Interface edits in an antibody Fv designed against DNA polymerase subunit beta

The binder covers a mostly helical surface of its target, DNA polymerase subunit beta from an unclassified Eubacteriales bacterium. A central helix presents acidic, nonpolar and basic side chains before turning into a short loop and a strand, and a second, charged helix lies alongside. All structures and changes in binding described here are computed, not measured.

Target sequence: MKEITPEIQQMLEELKEEVLKIAGSDVKKIILFGSYARGDYEEESDIDVMILVGSDNSKKYDNEIVDTQTDLCIKYGKVVMPLFYSYQYYKEKENSMPLYINVKNEGVTVYDAA

Starting Fv: VH: EVKLLESGPGLVQPSQTLSLTCTVSGFSSKKVMISWVRQPPGKGLEWIAAILGNKFARYNSALKSRLSINRDTSKSQVFLKMNSLQTEDTAIYFCTRFDHDDNNMYWGPGTMVTVSS VL: DIQMTQSPPSLSASLGDKVTITCQASQDNINFLAWYQQKPGKAPRQLIRYAGKLALGTPSRFSGSGSGRDFSFSISNVASEDIASYYCLQRVSGLTFGAGTKLEIK

Computed backbone of the complex, before any changes:
Amino acid sequence: MKEITPEIQQMLEELKEEVLKIAGSDVKKIILFGSYARGDYEEESDIDVMILVGSDNSKKYDNEIVDTQTDLCIKYGKVVMPLFYSYQYYKEKENSMPLYINVKNEGVTVYDAA
Amino acid sequence: EVKLLESGPGLVQPSQTLSLTCTVSGFSSKKVMISWVRQPPGKGLEWIAAILGNKFARYNSALKSRLSINRDTSKSQVFLKMNSLQTEDTAIYFCTRFDHDDNNMYWGPGTMVTVSS
Amino acid sequence: DIQMTQSPPSLSASLGDKVTITCQASQDNINFLAWYQQKPGKAPRQLIRYAGKLALGTPSRFSGSGSGRDFSFSISNVASEDIASYYCLQRVSGLTFGAGTKLEIK
């Protein structure tokens, strides 16, 4: 089982900082999931990050994150996938939708507003 | 031995579209950033665009509306297009490669592009 | 985009001098900063990476320092082969070169 390297921890910290600049107090939680959270990632694996926001229209951030995502990918030579989702919808579906079940069970919290 | 070679039209007219090709040989380019940098005669270096893989592209914001960068991994080539050329686009255009594994940057010899009527 | 303010635009030095060039970024937390040397008619060569680490093959008389948004590059014991233009580069958000510093020997 692979641990998260100091480089990836720094990348996630920088992503958190930029997400908080973009969305401020609307950010409720940031969760690493997928192979990096499980510890079974390969060299070419994407770094999957869920960003849970209070606003029901989470898609309003999709365009604002593109430059941050691209800069981090270029800077670290790794592909990070920051995905904005509604916190309310996640809480409603965390026991029924396969993606949200996996995030709940395997996710590593990067940021929690509470 | 990593080799980068730019190719382009040399002389173009204002309002035309510039098409540049960078051919990269000697390494797998999976983890490398390819970028374009230009230098007008007697002036400094100006970054134009970069691409990691075939998807993550970044552009100089002052030029972004005129630019497109793409990569054909099957031919180890990166392409730059710049629309609406003007005489101030006259420069040497360099292709560069940054390899995150060795944290080193490689430069091509550059290709001169002259925009003139 | 991040702006890099490089100073001075030119330097004139005697052999054996120590010279210093600075770059200031328009935002803080620049943790990928490099210094390049370009001799006339040649492509640039990287001398310094991560603000202070020598690139492979860089003579030890070159040095860099700084963090955040304020960076310095120095040449101790300036030699005739150091006649070149020098550029800082950030690659944290896009890429931005400083305007360059032309070094001449008197």

Numbering is sequential along each chain. Binder residues are labelled heavy or light, and all others belong to the target. Each step edits the parent, the best design so far.

Step 1. With tyrosine in place of heavy Lys55, methionine in place of heavy Phe56 and glutamate in place of light Asn31, interaction with the target is predicted to be disfavoured. The methionine loses the ring's contact with Thr70, and the tyrosine only grazes Val79 and Met81. The glutamate forms a salt bridge with Lys75 but sits near the like charge of Glu14.

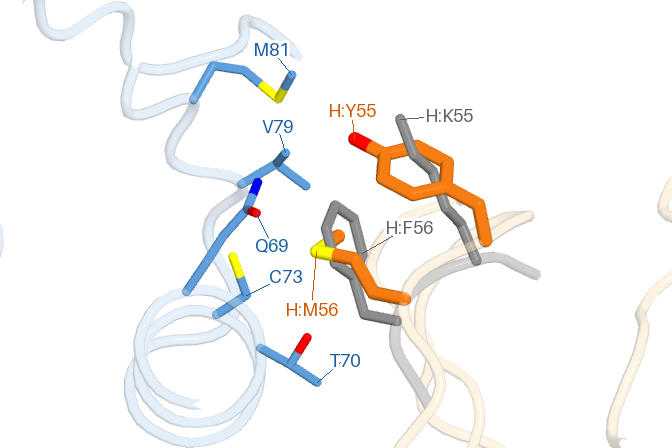
Methionine at heavy 56 and tyrosine at heavy 55 near Gln69, Thr70 and Val79, with old side chains gray, new ones orange and target residues blue. Throughout, dashed lines are the polar contacts of just the one model drawn; a bond that most other predictions lack is treated as absent in the text.

Step 2. The predicted effect on binding of tyrosine in place of both heavy Leu52 and light Phe32, with lysine in place of light Ser93, is favourable. Where the leucine touches only Cys73, heavy Tyr52 also reaches Ile74 and Gly77 and hydrogen-bonds to the Gly77 backbone. Light Lys93 trades a hydrogen bond to Asp71 for a salt bridge with Glu18, though near Lys21. Light Tyr32 stays against Lys75, and heavy Arg58 leaves Thr70. The added packing and polar contacts plausibly outweigh the losses, and this variant becomes the parent.

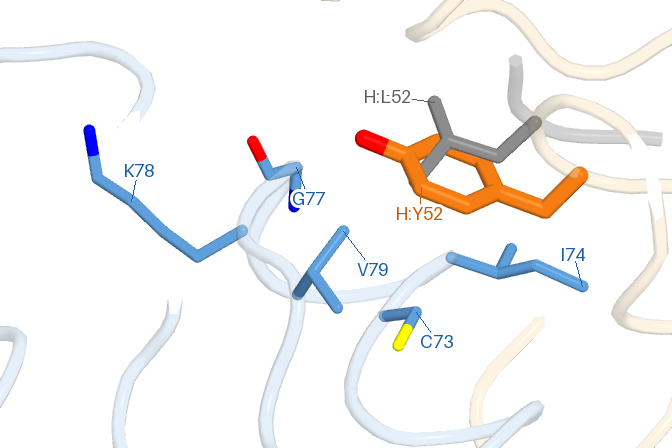
Tyrosine in place of heavy Leu52, beside Cys73, Ile74 and Gly77.

Step 3. The model suggests that arginine in place of heavy Lys31, tyrosine in place of heavy His100 and alanine in place of light Gly94 leave affinity far lower than before. In the parent, the lysine skims Glu43 and Glu44, the histidine bonds to the Ile74 backbone, and the glycine's backbone bonds to Asp71. The variant cannot be placed reliably on the target, so its contacts offer no explanation.

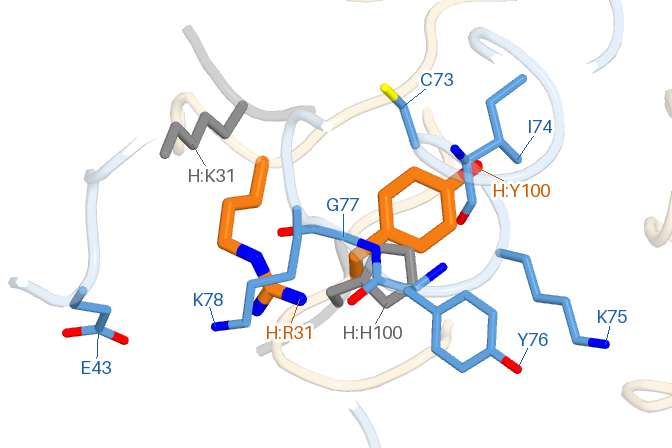
Tyrosine at heavy 100 and arginine at heavy 31, overlaid on the parent's pose near Glu43, Ile74 and Tyr76.

Step 4. With phenylalanine in place of heavy Tyr52, asparagine in place of light Tyr32 and histidine in place of light Arg91, the modelled complex is less stable. Phenylalanine keeps the packing but lacks the hydroxyl that bonds to Gly77. The asparagine loses contact with Lys75, and the histidine touches Ile74 without the arginine's backbone hydrogen bond. A new bond from light Asn31 to Glu14 apparently does not compensate.

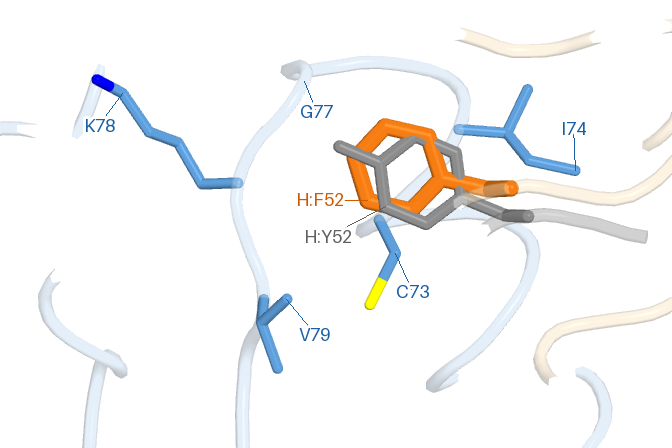
Phenylalanine in place of heavy Tyr52, beside Cys73, Gly77 and Lys78.

Step 5. For the variant with aspartate in place of heavy Phe56 and threonine in place of light Tyr32, predicted affinity is far below the parent's. The aspartate hydrogen-bonds to Gln69 and touches Thr70 but gives up Val79, while the threonine still meets Lys75. A small charged group probably suits this partly nonpolar patch poorly.

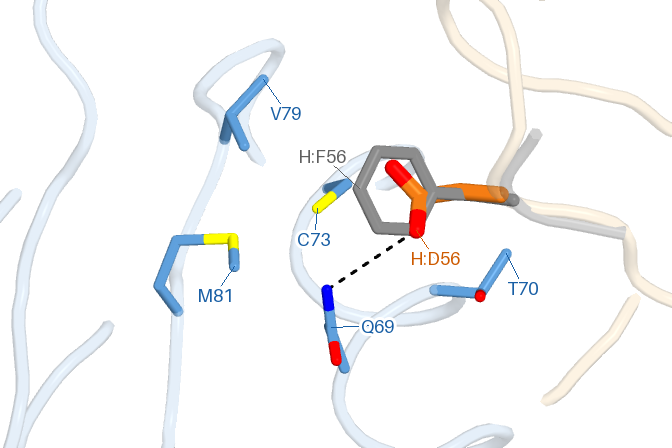
Aspartate in place of heavy Phe56, beside Gln69, Thr70 and Val79.

Step 6. Leucine in place of heavy Tyr52 and tryptophan in place of heavy Phe56 are expected to bring much worse binding. The leucine retreats to Cys73 alone, losing the Gly77 hydrogen bond. The tryptophan keeps Gln69 but exchanges Thr70 and Val79 for Met81, suggesting that the larger ring sits differently.

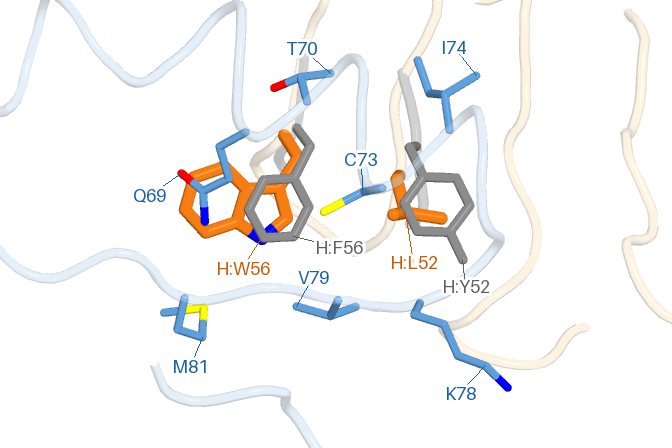
Tryptophan at heavy 56 and leucine at heavy 52, near Gln69, Cys73 and Met81.

Step 7. With serine in place of heavy Tyr52, glycine in place of light Asn31 and glutamine in place of light Lys93, the modelled interaction is strongly disfavoured. No dependable pose emerges. The edits remove the groups that engage Gly77, Lys75 and Glu18 in the parent, which may loosen several parts of the interface at once.

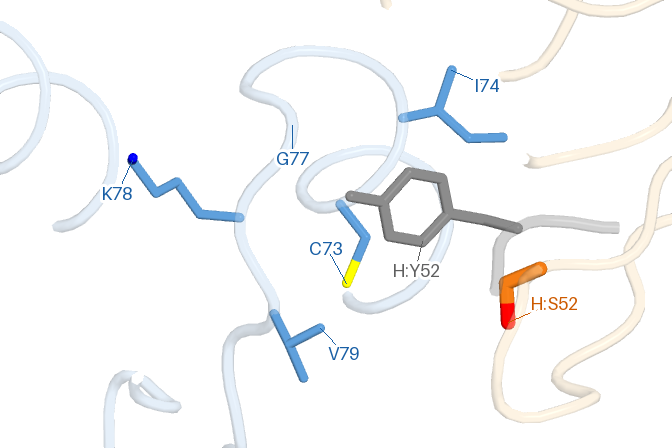
Serine in place of heavy Tyr52, overlaid on the parent's pose near Cys73 and Gly77.

Step 8. The computed effect of tyrosine in place of heavy Phe56, isoleucine in place of heavy Ala57 and aspartate in place of light Tyr32 is roughly neutral. The new ring keeps Gln69, Thr70 and Val79 and adds Cys73. The isoleucine, like the alanine, only brushes Thr70, and the aspartate still rests against Lys75. Two hydrogen bonds gained elsewhere bring no clear advantage, and the parent is retained.

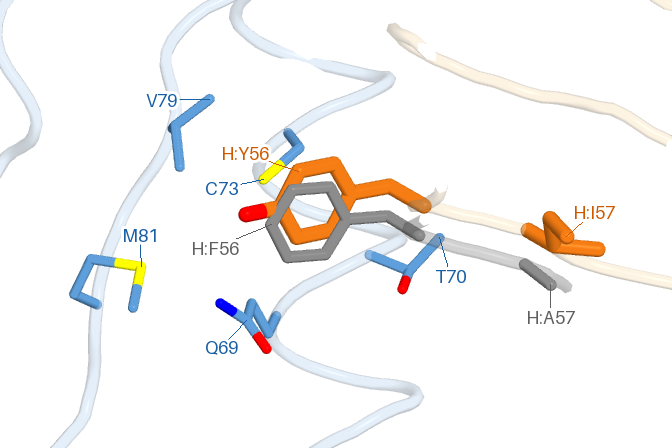
Tyrosine at heavy 56 and isoleucine at heavy 57, near Gln69, Thr70 and Val79.

Step 9. The model suggests that tyrosine in place of heavy Arg58, phenylalanine in place of light Tyr32 and glutamate in place of light Lys93 leave affinity far lower. The pose is uncertain, but charge is a plausible cause. Tyrosine cannot reproduce the arginine's salt bridges with Asp67 and Asp71, and glutamate would repel the lysine's partner, Glu18.

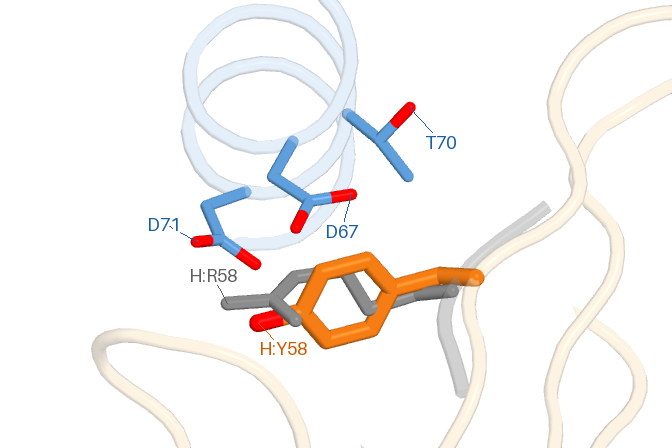
Tyrosine in place of heavy Arg58, overlaid on the parent's pose near Asp67 and Asp71.

Step 10. With proline in place of heavy Ala57, histidine in place of heavy Arg58 and alanine in place of light Gly94, the predicted complex is much less stable. Its geometry is unresolved. Both the arginine and the glycine engage Asp71 in the parent, and a shorter, mostly neutral histidine is probably a poor partner for it. Proline may also strain the backbone.

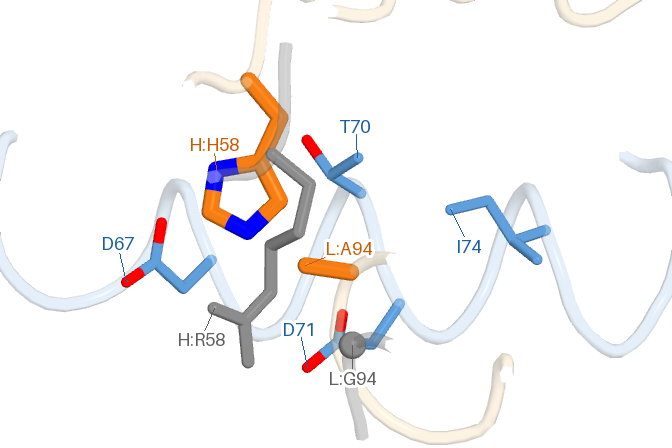
Histidine at heavy 58 and alanine at light 94, near Asp67, Asp71 and Ile74.

Step 11. For the variant with serine in place of heavy Lys31, alanine in place of light Asn31 and lysine in place of light Tyr32, computed affinity is far below the parent's. Without a trustworthy pose, the reason is tentative: alanine cannot keep the asparagine's hydrogen bond to Lys75, and the new lysine would bring a like charge beside that same residue.

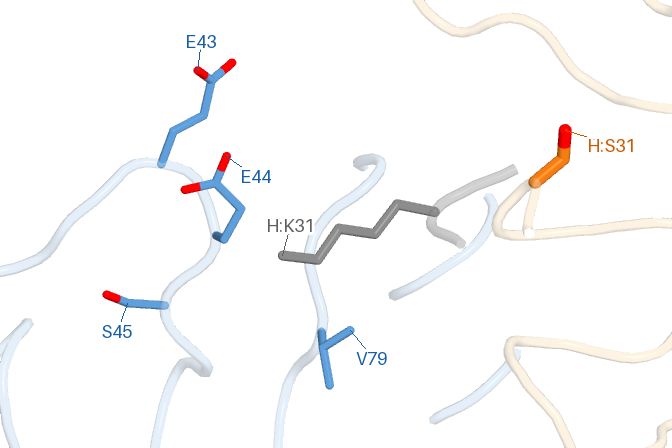
Serine in place of heavy Lys31, overlaid on the parent's pose near Glu43 and Glu44.

Step 12. Lysine in place of heavy Tyr52, tyrosine in place of heavy Arg58 and serine in place of light Gly94 are expected to bring much worse binding. The model settles on no clear arrangement. Losing both the ring against Cys73 and the salt bridges to Asp67 and Asp71 could account for this.

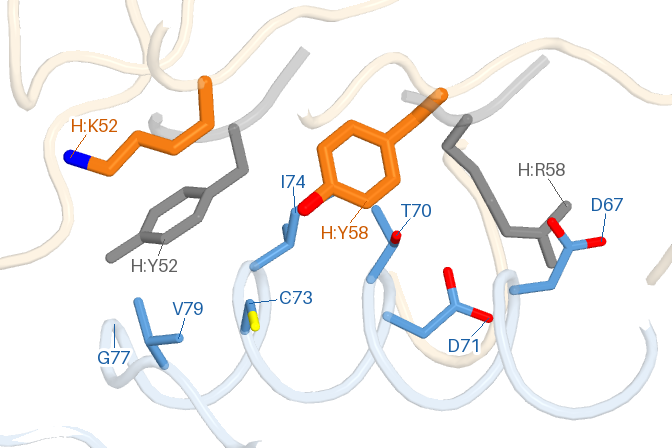
Lysine at heavy 52 and tyrosine at heavy 58, overlaid on the parent's pose near Asp67, Asp71 and Cys73.

Step 13. With asparagine in place of light Lys93 and arginine in place of light Gly94, interaction is predicted to be strongly disfavoured. No reliable contacts can be assigned. Asparagine lacks the charge that pairs with Glu18, and arginine, although opposite in charge to Asp71, may not fit where the glycine backbone approaches it.

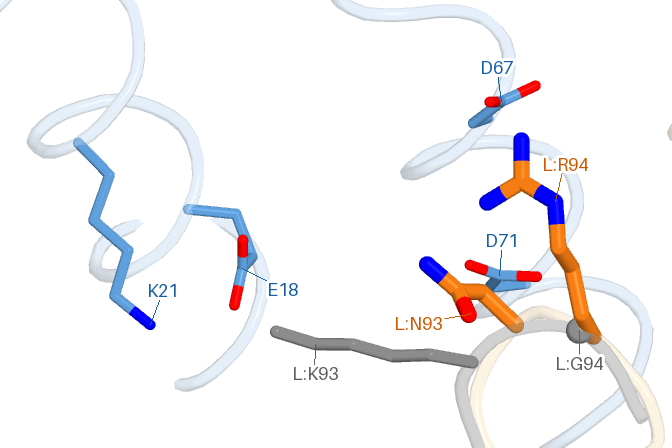
Asparagine at light 93 and arginine at light 94, overlaid on the parent's pose near Glu18 and Asp71.

Step 14. The predicted effect of methionine in place of heavy Phe56 and valine in place of light Tyr32 is severely detrimental. The parent's rings lie against Gln69, Thr70 and Val79 on one side and Lys75 on the other. Flexible or smaller replacements may cover these surfaces less well, though the pose is too uncertain to confirm it.

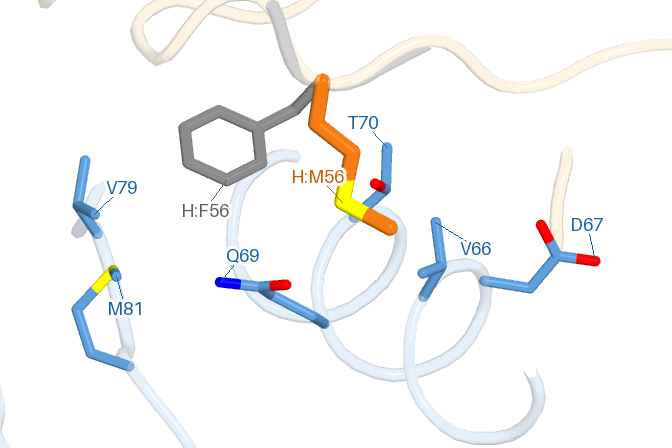
Methionine in place of heavy Phe56, overlaid on the parent's pose near Gln69, Thr70 and Val79.

Step 15. The model suggests that leucine in place of heavy Tyr52, lysine in place of heavy Arg58 and aspartate in place of light Gly94 leave affinity lower than before. The leucine loses the Gly77 hydrogen bond, the lysine pairs with Asp71 but not Asp67, and the aspartate makes no lasting contact. Light Lys93 also loses Glu18, so the cost is probably spread over several polar links.

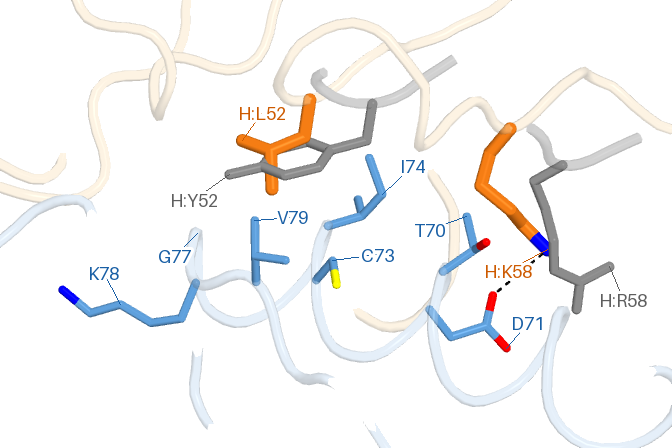
Leucine at heavy 52 and lysine at heavy 58, near Asp71, Cys73 and Gly77.

Step 16. With threonine in place of heavy Lys30 and glutamate in place of light Ile30, the modelled complex is more stable. Neither old residue holds a steady target contact, nor does the threonine. The glutamate forms a salt bridge with Lys75, despite nearby Glu14, as light Asn31 releases that lysine. Heavy Lys64 gains a salt bridge with Asp67, and light Arg91 a bond to the Lys75 backbone. These additions plausibly explain the gain, and both edits are carried forward.

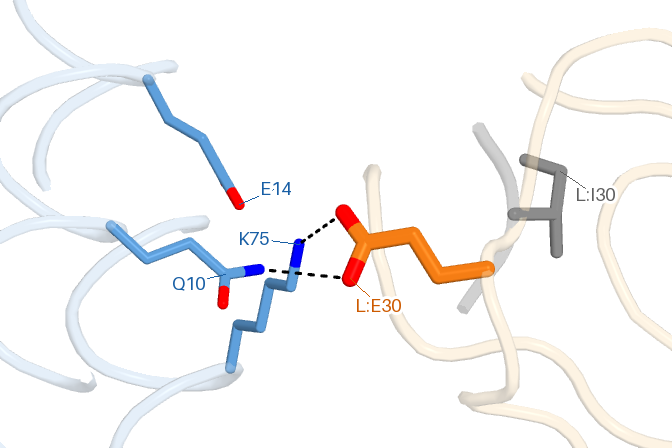
Glutamate in place of light Ile30, beside Gln10, Glu14 and Lys75.

Step 17. For the variant with tyrosine in place of heavy His100, glutamate in place of heavy Asp101 and glutamine in place of light Glu30, predicted affinity is higher than the parent's. The tyrosine keeps the histidine's backbone bond to Ile74 and contacts with Tyr76 and Gly77, and adds packing against Ile74. The neutral glutamine hydrogen-bonds to both Glu14 and Lys75, probably relieving repulsion, while heavy Glu101 makes no steady contact. All three edits are kept. Heavy Tyr100 also appears in step 3, so that loss more likely reflects its companion edits or the different parent.

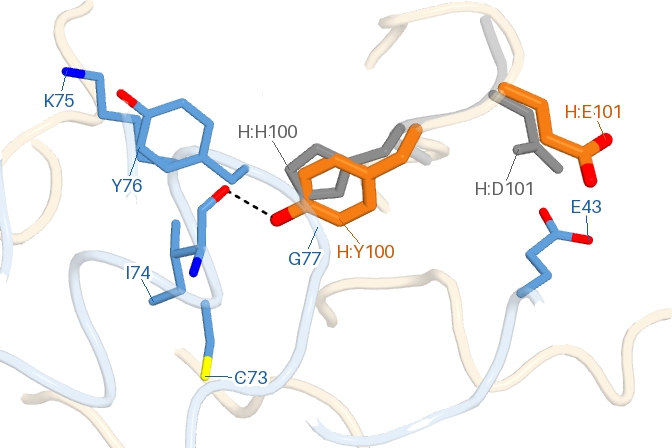
Tyrosine at heavy 100 and glutamate at heavy 101, with Ile74, Tyr76 and Gly77.

Step 18. Arginine in place of heavy Tyr52 and glutamate in place of light Arg91 are expected to bring much worse binding. No credible pose is found. The edits remove the ring that covers Cys73, Gly77 and Val79, and glutamate cannot donate hydrogen bonds to the Ile74 and Lys75 backbone as light Arg91 does. Either loss may contribute.

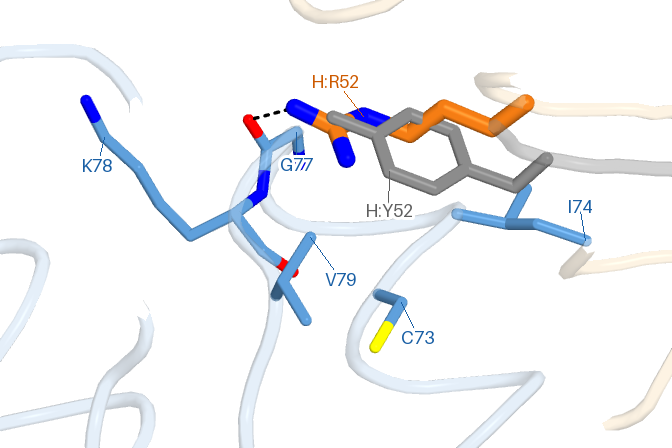
Arginine in place of heavy Tyr52, overlaid on the parent's pose near Cys73, Gly77 and Val79.

The best design comes from step 17. It is predicted to bind far better than the starting Fv, with a confidently modelled interface, and carries heavy Thr30, Tyr52, Tyr100 and Glu101 together with light Gln30, Tyr32 and Lys93.

Final Fv: VH: EVKLLESGPGLVQPSQTLSLTCTVSGFSSTKVMISWVRQPPGKGLEWIAAIYGNKFARYNSALKSRLSINRDTSKSQVFLKMNSLQTEDTAIYFCTRFDYEDNNMYWGPGTMVTVSS VL: DIQMTQSPPSLSASLGDKVTITCQASQDNQNYLAWYQQKPGKAPRQLIRYAGKLALGTPSRFSGSGSGRDFSFSISNVASEDIASYYCLQRVKGLTFGAGTKLEIK

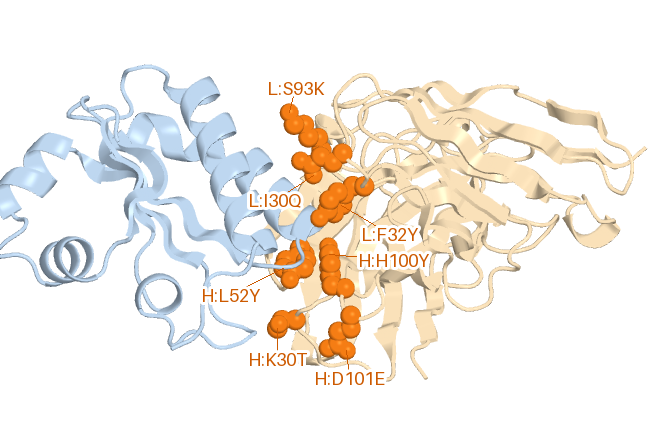
The final complex, with the target pale blue, the binder pale orange and side chains that differ from the start as orange spheres.

Because no edit is tested alone, the preferences at individual positions are inferences. The predictions favour aromatic side chains over the end of the central helix and the adjoining loop and strand. Tyrosines at heavy 52 and 100 combine packing with hydrogen bonds to the target backbone, while phenylalanine at heavy 56, or perhaps tyrosine, covers Gln69, Thr70 and Val79. The acidic residues are best met by positive charge, with arginine at heavy 58 for Asp67 and Asp71 and lysine at light 93 for Glu18. Around Lys75, the predictions favour arginine at light 91 to bond to the backbone and a neutral amide at light 30 to bridge across to Glu14. Tyrosine at light 32 adds packing there but may be replaceable.

The predictions argue against adding a side chain at light Gly94, whose backbone bonds to Asp71. They also disfavour removing the ring or hydroxyl of heavy Tyr52, placing a charged, flexible or oversized residue at heavy 56, and giving up the positive side chains at heavy 58, light 91 and light 93.